# Nanobody designs against a Bacteroidota mRNA interferase

The target is an mRNA interferase from Bacteroidota, possibly a single domain of it; enzymes of this family cut RNA. The binder is a nanobody of 118 residues, and both chains are numbered sequentially.

Target sequence: MVTKPFEIYLANLNQKKGHEVGKTRPVVVVHSQLIEGLLTTSMICPITTQLSSATLLRVHIPFQDAATTGLSGPSDVIVDQIRSIDNQRLIKKLGELPSAQAEQLQKNLQTILAV

Starting binder sequence: EVQLVESGGGLVQPGGSLRLSCTASGMFPSNNRMGWYRQAPGNQRELAATITTGGYTNYADSVKGRFTISRDKNTVYLQMNSLKPEDTAVYYCHLSFLDGDGYYFEYWGQGTQVTVSS

Structure prediction before any mutation:
Amino acid sequence: MVTKPFEIYLANLNQKKGHEVGKTRPVVVVHSQLIEGLLTTSMICPITTQLSSATLLRVHIPFQDAATTGLSGPSDVIVDQIRSIDNQRLIKKLGELPSAQAEQLQKNLQTILAV
Amino acid sequence: EVQLVESGGGLVQPGGSLRLSCTASGMFPSNNRMGWYRQAPGNQRELAATITTGGYTNYADSVKGRFTISRDKNTVYLQMNSLKPEDTAVYYCHLSFLDGDGYYFEYWGQGTQVTVSS
Repeated sequence: MVTKPFEIYLANLNQKKGHEVGKTRPVVVVHSQLIEGLLTTSMICPITTQLSSATLLRVHIPFQDAATTGLSGPSDVIVDQIRSIDNQRLIKKLGELPSAQAEQLQKNLQTILAV
Repeated sequence: EVQLVESGGGLVQPGGSLRLSCTASGMFPSNNRMGWYRQAPGNQRELAATITTGGYTNYADSVKGRFTISRDKNTVYLQMNSLKPEDTAVYYCHLSFLDGDGYYFEYWGQGTQVTVSS
């Protein structure tokens, strides 16, 4: 599996097996296209429906973009919860971030990472 | 429990029309996505059309201009016009949503057969 920047996937982020196995949530891929296919992991940020007015730590995904994103409601990217996950945890692709939100996410990540 | 009840399938000649309906019942968030996926024998299940509670639609390229999805609260309709033999499949109603914590859930209907044959 090869993931591309700003693709949105359903992912299983649960750490343990048991009754929580099988729950999935959307994530957005944030790693560079320069490392596509080089790793069995992907860098991702989770997406939540618990919306916030925080502008640096969140990128808002409006519901009107649902045809592009595949999401079923207004959502935020949680920028500061960036992490690496095994590609086997990626269940299916839902869609992609629109260009405006992808650009905003890049800016927010650069700021948070002091680069 | 969430339940999806489908109706409207059947046999039609090429160029004909059918209208599918599906009603979702049970407890689920007001923001959600409903629609139709289809599966022909020997193929994977694929999107036909979806619509959100906000009215945002998505169509497979193969059905654009021929199929129209619409929605009244928890009932979704698929108007299928200019039907072709390639549209022959089992059509499954689908409901998906993110819960209050952002977890994804989806539900499927039992499927209704659509057959386009002369």

The structures and outcomes below were all computed, and no binding was measured.

The site was a mostly polar surface with a few greasy spots. On the target, it ran from Leu10 and the Lys23-Thr24-Arg25-Pro26 stretch, through Thr48, Thr49 and Gln50, to Phe63, Gln64 and the loop from Gly70 to Pro74. In the starting model, the binder's CDR1 and CDR2 covered target Phe63 through Asn31, Thr52 and Tyr56, while Arg33 reached backbone atoms of target Ala66 and Leu71. CDR3 did most of the rest: Leu98 packed on target Pro26 and Thr49, Tyr103 lay against target Lys23 and Arg25, and Tyr104 sat on target Leu10.

Each design was compared with the parent, meaning the best design so far.

## 1. Positions 96 and 97

Here's what glycine in place of Ser96, with tyrosine in place of Phe97, did to this binder: it was predicted to lower affinity by a large margin. The parent stayed as it was. Both residues sit early in CDR3, where each made only slight contact with target Ser72. The new model gave no reliable placement, so its contacts could not be read. Glycine's added flexibility may have loosened the loop, but the pair does not separate the two effects.

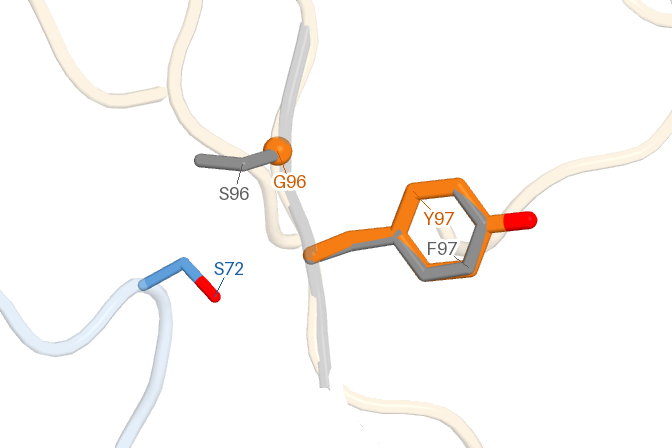
Glycine in place of Ser96 and tyrosine in place of Phe97, laid onto the parent's pose near target Ser72; old side chains are gray, new ones orange and target residues blue. In every panel, a dashed line is a polar contact in that particular model; a bond that most other predictions lack is treated as absent in the text.

## 2. Positions 102 and 103

Summary line: glutamine in place of Gly102, with isoleucine in place of Tyr103, and predicted binding to the target. Direction: steeply downward. The parent was kept. In CDR3, the backbone of Gly102 had hydrogen-bonded to target Thr49, and Tyr103 had packed on target Lys23 and Arg25. The new pose was too uncertain to show what replaced these contacts. Isoleucine has no aromatic ring to lay against those long, charged side chains, which may be part of the loss.

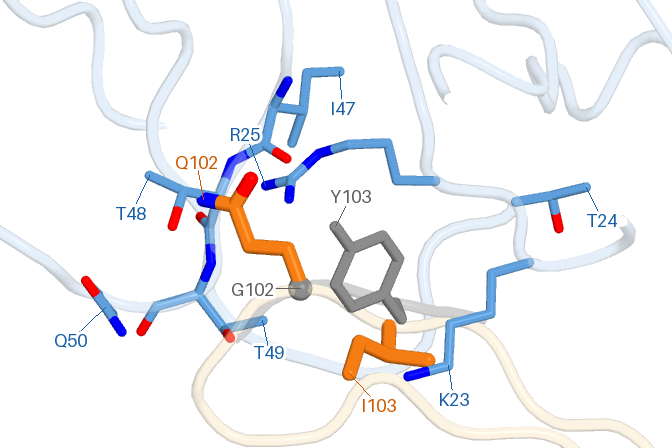
Glutamine in place of Gly102 and isoleucine in place of Tyr103, laid onto the parent's pose, with target residues including Lys23, Arg25 and Thr49.

## 3. Positions 100 and 105

Here is the call for arginine in place of Gly100 with tyrosine in place of Phe105: predicted binding was up, and this design became the parent. Both positions are in CDR3. The backbone of Gly100 had hydrogen-bonded to target Gln50; that of Arg100 held both Thr49 and Gln50. Phe105 had no steady target contact, while Tyr105 lightly touched target Lys23. The extra backbone bond may have helped, though the share owed to each substitution is unknown.

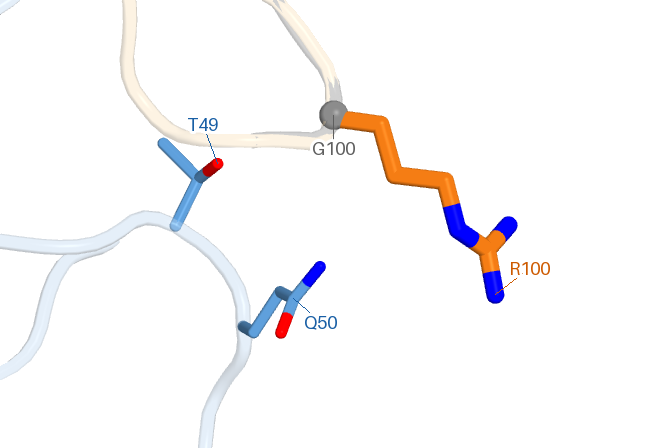
Arginine in place of Gly100, with target Thr49 and Gln50.

## 4. Positions 53 and 104

Here's what leucine in place of Thr53, with glutamate in place of Tyr104, did to this binder: predicted affinity fell heavily. The parent did not change. Thr53, in CDR2, had only brushed target Phe63. Tyr104, in CDR3, had packed on target Leu10 while its backbone paired with that of target Thr24. No dependable pose came back for the new design. A charged glutamate is a poor match for greasy Leu10, a likely contributor, although leucine at 53 arrived at the same time.

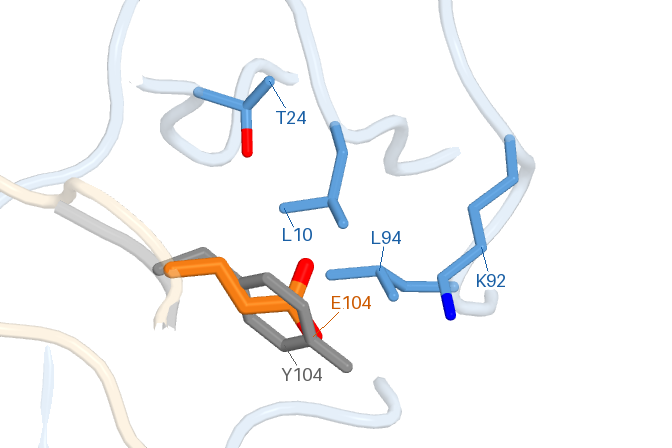
Glutamate in place of Tyr104, laid onto the parent's pose, with target Leu10, Thr24, Lys92 and Leu94.

## 5. Positions 52 and 100

Summary line: serine in place of Thr52, with tyrosine in place of Arg100, and predicted binding to the target. Direction: downward. The parent stood. In CDR2, Ser52 still packed on target Phe63, as Thr52 had. In CDR3, Tyr100 kept the backbone hydrogen bonds to target Thr49 and Gln50 and even added packing on Gln50. The listed contacts therefore do not explain the drop, and nothing here shows which substitution caused it.

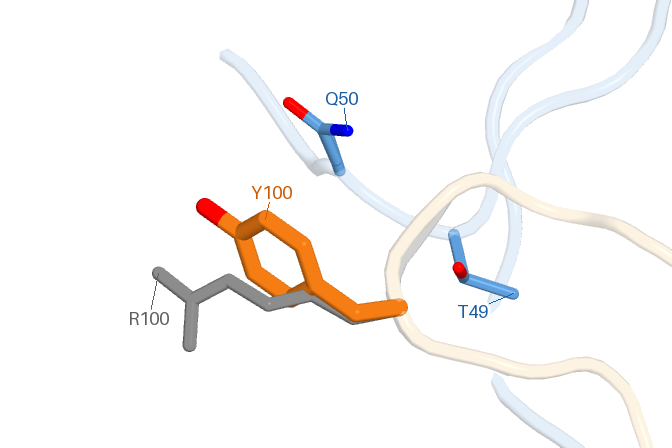
Tyrosine in place of Arg100, with target Thr49 and Gln50.

## 6. Positions 31 and 103

Here is the call for arginine in place of Asn31 with isoleucine in place of Tyr103: predicted binding was far down, and the parent was retained. Asn31, in CDR1, had packed on target Phe63; Tyr103, in CDR3, had covered target Lys23 and Arg25. The new interface could not be modelled with any certainty. Isoleucine again removed the aromatic ring at 103, which may have cost binding, but the larger, charged arginine at 31 could equally be at fault.

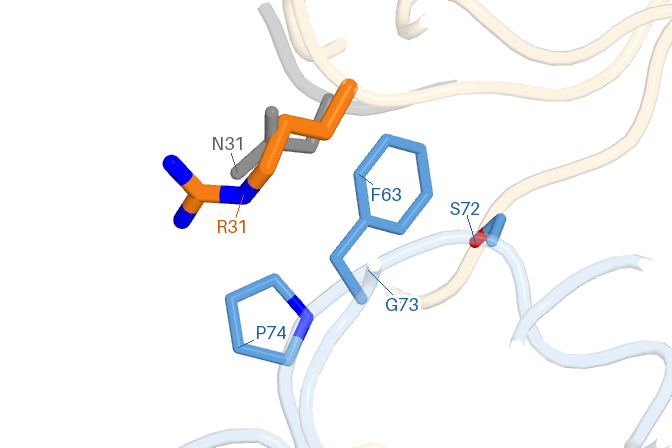
Arginine in place of Asn31, with target Phe63, Ser72, Gly73 and Pro74.

## 7. Positions 56 and 98

Here's what arginine in place of Tyr56, with aspartate in place of Leu98, did to this binder: it was expected to lower affinity greatly. The parent remained. Tyr56, in CDR2, had packed on target Phe63 and Gln64. Leu98, in CDR3, had packed on target Pro26 and Thr49, with its backbone bonded to Ser72. The replacement contacts were unreadable for want of a trustworthy pose. Putting charged aspartate where leucine had met Pro26 probably hurt, though the effect of arginine at 56 is mixed in.

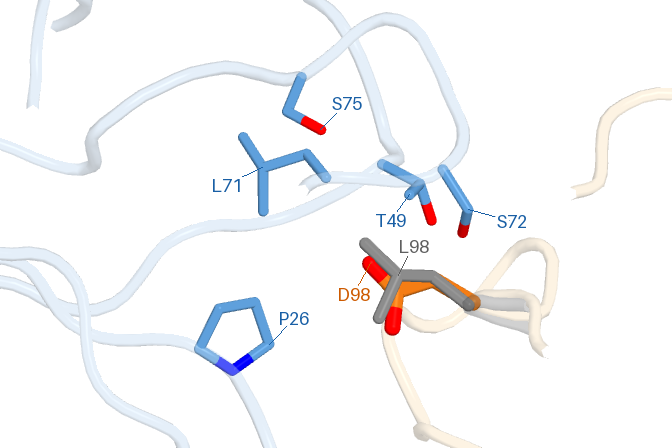
Aspartate in place of Leu98, laid onto the parent's pose, with target residues including Pro26, Thr49 and Ser72.

## 8. Position 96

Summary line: aspartate in place of Ser96 and predicted binding to the target. Direction: upward. This design became the new parent. Position 96 touched target Ser72 only lightly before and after, so its own contact does not explain the gain. The changes were elsewhere: Asn31 added packing on target Pro74, and Arg33 moved its hydrogen bond from the backbone of target Ala66 to that of Gly70 and its packing from Gly70 to Ser72. The salt bridge between binder Glu106 and target Lys92 was lost. Why the balance came out favorable is unclear.

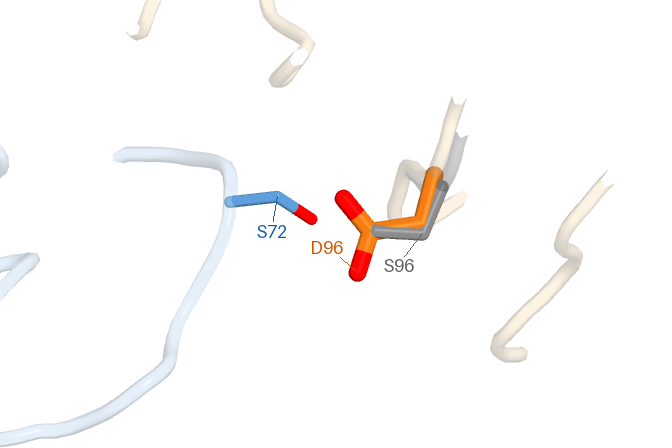
Aspartate in place of Ser96, with target Ser72.

## 9. Positions 31 and 56

Here is the call for glycine in place of Asn31 with lysine in place of Tyr56: predicted binding was down by a wide margin, and the parent was kept. In CDR1, Asn31 had packed on target Phe63 and Pro74; in CDR2, Tyr56 had packed on Phe63 and Gln64. The model could not settle on a pose for the new design. Glycine has no side chain with which to cover Phe63 and Pro74, a plausible cost, but lysine at 56 may have contributed as well.

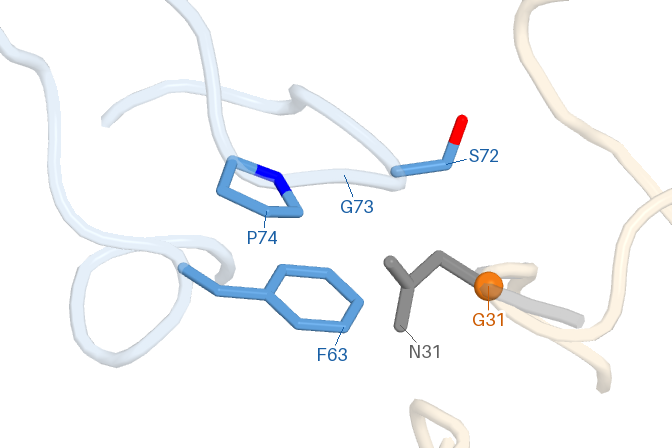
Glycine in place of Asn31, laid onto the parent's pose, with target Phe63, Ser72, Gly73 and Pro74.

## 10. Position 58

Here's what threonine in place of Asn58 did to this binder: it was predicted to lower affinity. The parent held its place. Asn58, in CDR2, had packed on target Ala67, and Thr58 made only glancing contact there. Threonine is the smaller side chain and probably filled the space against the alanine less well. With a single substitution, the loss can be assigned to this position.

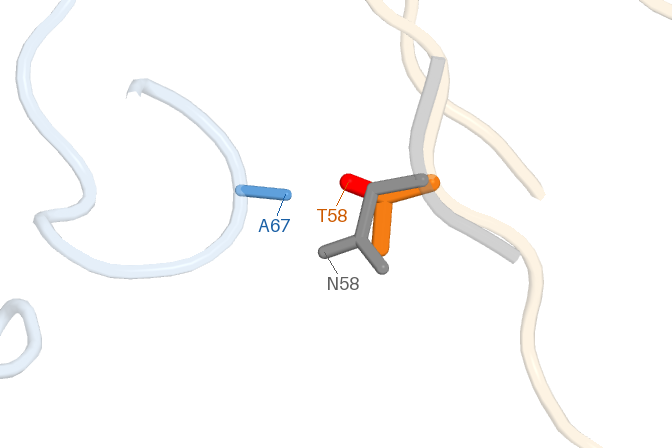
Threonine in place of Asn58, with target Ala67.

## 11. Positions 56 and 102

Summary line: threonine in place of Tyr56, with serine in place of Gly102, and predicted binding to the target. Direction: upward. This design became the parent. In CDR2, Tyr56's packing on target Phe63 and Gln64 gave way to a hydrogen bond from the Thr56 side chain to the backbone of Gln64. In CDR3, Gly102 had offered only a backbone bond to target Thr49; the Ser102 side chain hydrogen-bonded to Thr48 and Thr49 and packed on Thr48. Backbone bonds from Leu98 to target Ser72 and from Asp101 to target Arg25 disappeared. Serine's small polar group probably suited the two threonines, though the pair shares the credit.

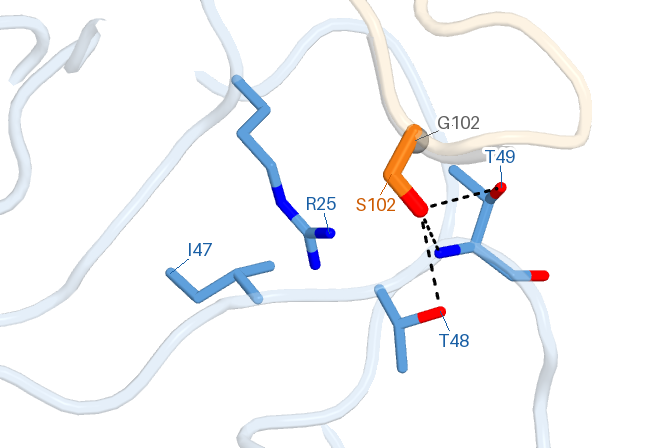
Serine in place of Gly102, with target Arg25, Ile47, Thr48 and Thr49.

## 12. Positions 100 and 102

Here is the call for phenylalanine in place of Arg100 with leucine in place of Ser102: predicted binding was sharply down, so the parent carried on. In CDR3, the backbone of Arg100 had bonded to target Thr49 and Gln50, and the Ser102 side chain had bonded to Thr48 and Thr49. The new contacts could not be resolved. Leucine cannot form side-chain hydrogen bonds with those threonines, which may account for some of the fall; phenylalanine's part is unknown.

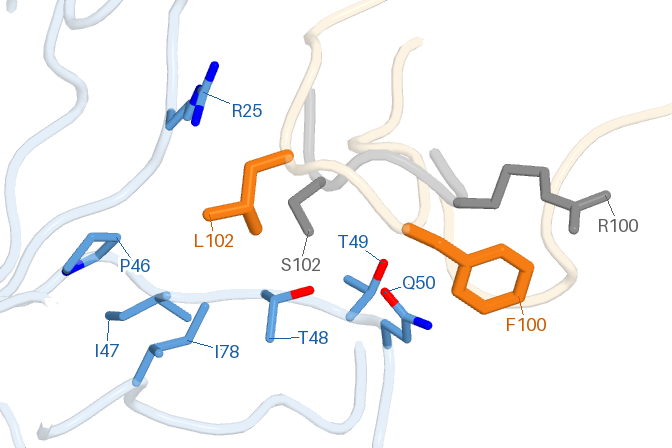
Leucine in place of Ser102 and phenylalanine in place of Arg100, with target residues including Thr48, Thr49 and Gln50.

## 13. Position 97

Here's what tyrosine in place of Phe97 did to this binder: it was predicted to leave affinity about unchanged. The parent was not replaced. Phe97 and Tyr97 both made the same faint contact with target Ser72 from CDR3. The two side chains share an aromatic ring, and the added hydroxyl seems to have mattered little. This substitution was also part of the first design, so the large loss there may have come mainly from glycine at 96, although the parent had since changed.

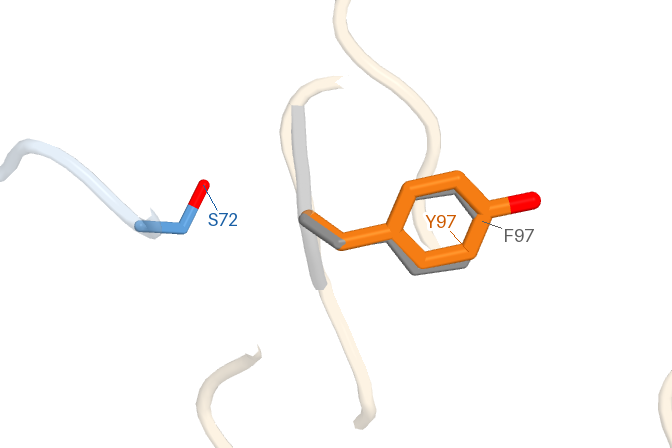
Tyrosine in place of Phe97, with target Ser72.

## 14. Position 98

Summary line: isoleucine in place of Leu98 and predicted binding to the target. Direction: downward. The parent was unchanged. In CDR3, Ile98 kept the packing on target Pro26 and Thr49, added Leu71, and regained a backbone hydrogen bond to Ser72. Nearby, however, Ser102 lost its side-chain bond to the side chain of target Thr49, and Tyr103 no longer packed on target Arg25. Isoleucine's different shape may have shifted the loop enough to cost more than it gained.

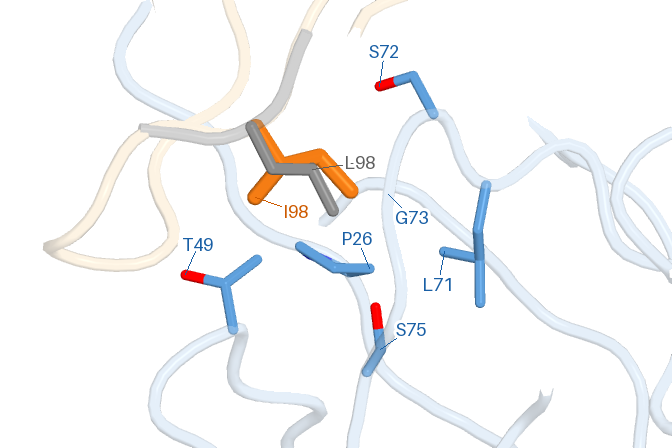
Isoleucine in place of Leu98, with target residues including Pro26, Thr49, Leu71 and Ser72.

## 15. Position 97

Here is the call for leucine in place of Phe97: predicted binding was far down, and the parent was kept. Phe97 had made just a faint contact with target Ser72, too little to explain so large a fall, and the new pose was too doubtful to interpret. Leucine is greasy but lacks a ring. Since tyrosine had been tolerated here, the aromatic ring may matter, perhaps by supporting CDR3 from within the binder.

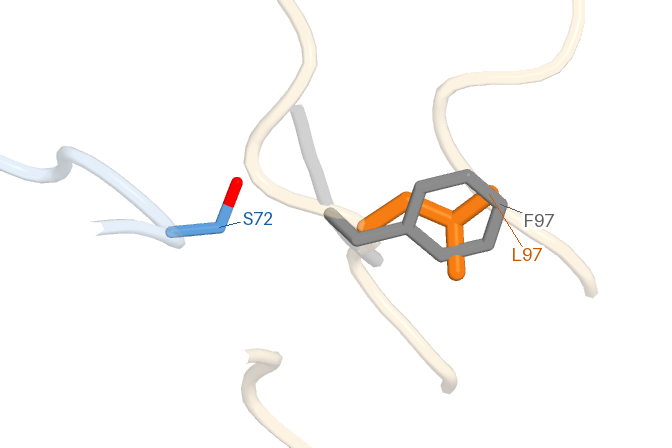
Leucine in place of Phe97, laid onto the parent's pose, with target Ser72.

## 16. Position 105

Here's what aspartate in place of Tyr105 did to this binder: it was predicted to lower affinity severely. The parent stayed. In the current parent, Tyr105, in CDR3, hydrogen-bonded to target Lys23. Aspartate carries the charge opposite to lysine's, yet no confident placement emerged. It is much smaller than tyrosine and has no ring, so charge attraction alone was probably not enough to make up for the lost side chain.

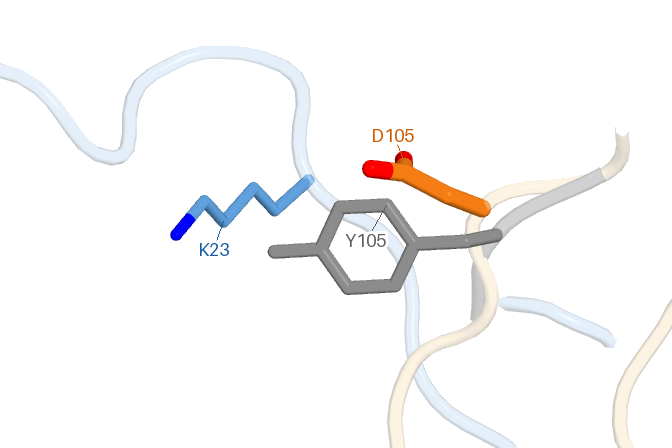
Aspartate in place of Tyr105, laid onto the parent's pose, with target Lys23.

## 17. Positions 52 and 102

Summary line: serine in place of Thr52, with isoleucine in place of Ser102, and predicted binding to the target. Direction: strongly downward. The parent was retained. Thr52, in CDR2, had packed on target Phe63, and Ser102, in CDR3, had bonded to target Thr48 and Thr49. What the new side chains touched remained unclear. Isoleucine, like leucine before it, cannot replace serine's hydrogen bonds, a likely cost that cannot be separated from the change at 52.

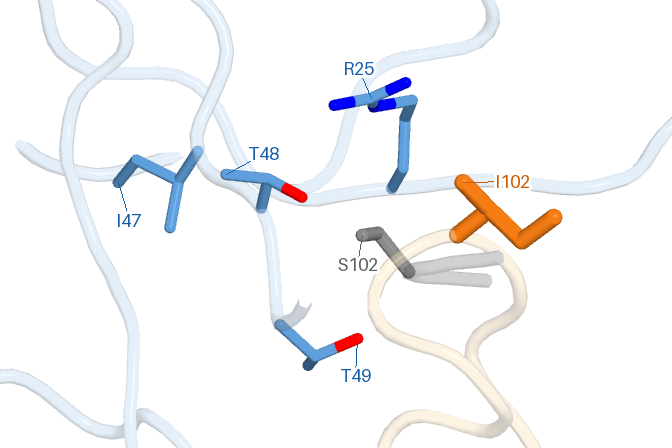
Isoleucine in place of Ser102, laid onto the parent's pose, with target Arg25, Ile47, Thr48 and Thr49.

## 18. Positions 31 and 96

Here is the call for methionine in place of Asn31 with phenylalanine in place of Asp96: predicted binding was down by a large amount, and the parent stood. Asn31, in CDR1, had packed on target Phe63 and Pro74; Asp96, in CDR3, had barely met target Ser72. The resulting pose was not reliable. Phenylalanine replaced a small, charged side chain with a bulky, greasy one, which may have disturbed the loop, but methionine at 31 could also have done harm.

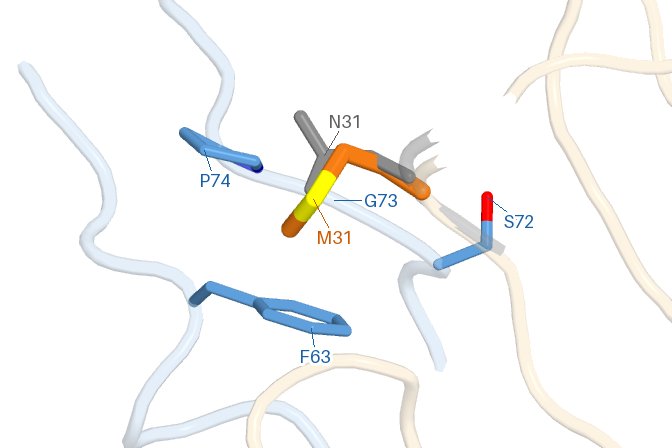
Methionine in place of Asn31, with target Phe63, Ser72, Gly73 and Pro74.

## The best design

The best design was the parent left standing after design 18. It carried Asp96, Arg100, Tyr105, Thr56 and Ser102, and its predicted binding was far better than that of the starting binder.

Final binder sequence: EVQLVESGGGLVQPGGSLRLSCTASGMFPSNNRMGWYRQAPGNQRELAATITTGGTTNYADSVKGRFTISRDKNTVYLQMNSLKPEDTAVYYCHLDFLDRDSYYYEYWGQGTQVTVSS

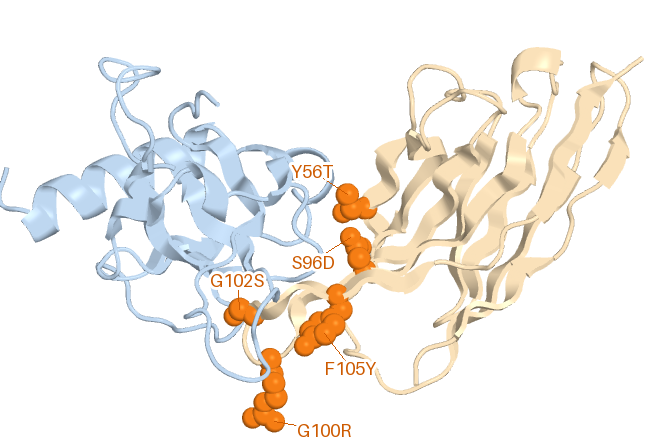
The whole final complex, with the target in pale blue, the binder in pale orange and the side chains that differ from the start as orange spheres.

## What this target wants from a binder

The predictions favored a CDR3 that mixes aromatic, greasy and small polar side chains. At 98, facing target Pro26 and Thr49, leucine did better than isoleucine, and aspartate fell badly in a paired design. At 102, beside target Thr48 and Thr49, small, polar serine came with a gain, whereas glutamine, leucine and isoleucine each came with large losses, always alongside another substitution.

Next to target Lys23 and Arg25, the predictions favored tyrosine at 103 and 105. Aspartate at 105 failed on its own; isoleucine at 103 was tested only in pairs. Tyrosine at 104 suited target Leu10, and glutamate there is best avoided, with the same caution about pairing. An aromatic residue at 97 looked important despite its faint target contact. Aspartate was favored at 96, and arginine at 100 more tentatively, because it arrived with Tyr105.

Around target Phe63, the predictions favored keeping Asn31 and Thr52, although their replacements were never tested alone. Threonine at 56, near target Gln64, came with a gain, while arginine and lysine there came with large losses, all in pairs. Asn58 was the clearer case: trimming it to threonine weakened its contact with target Ala67 and lowered predicted binding.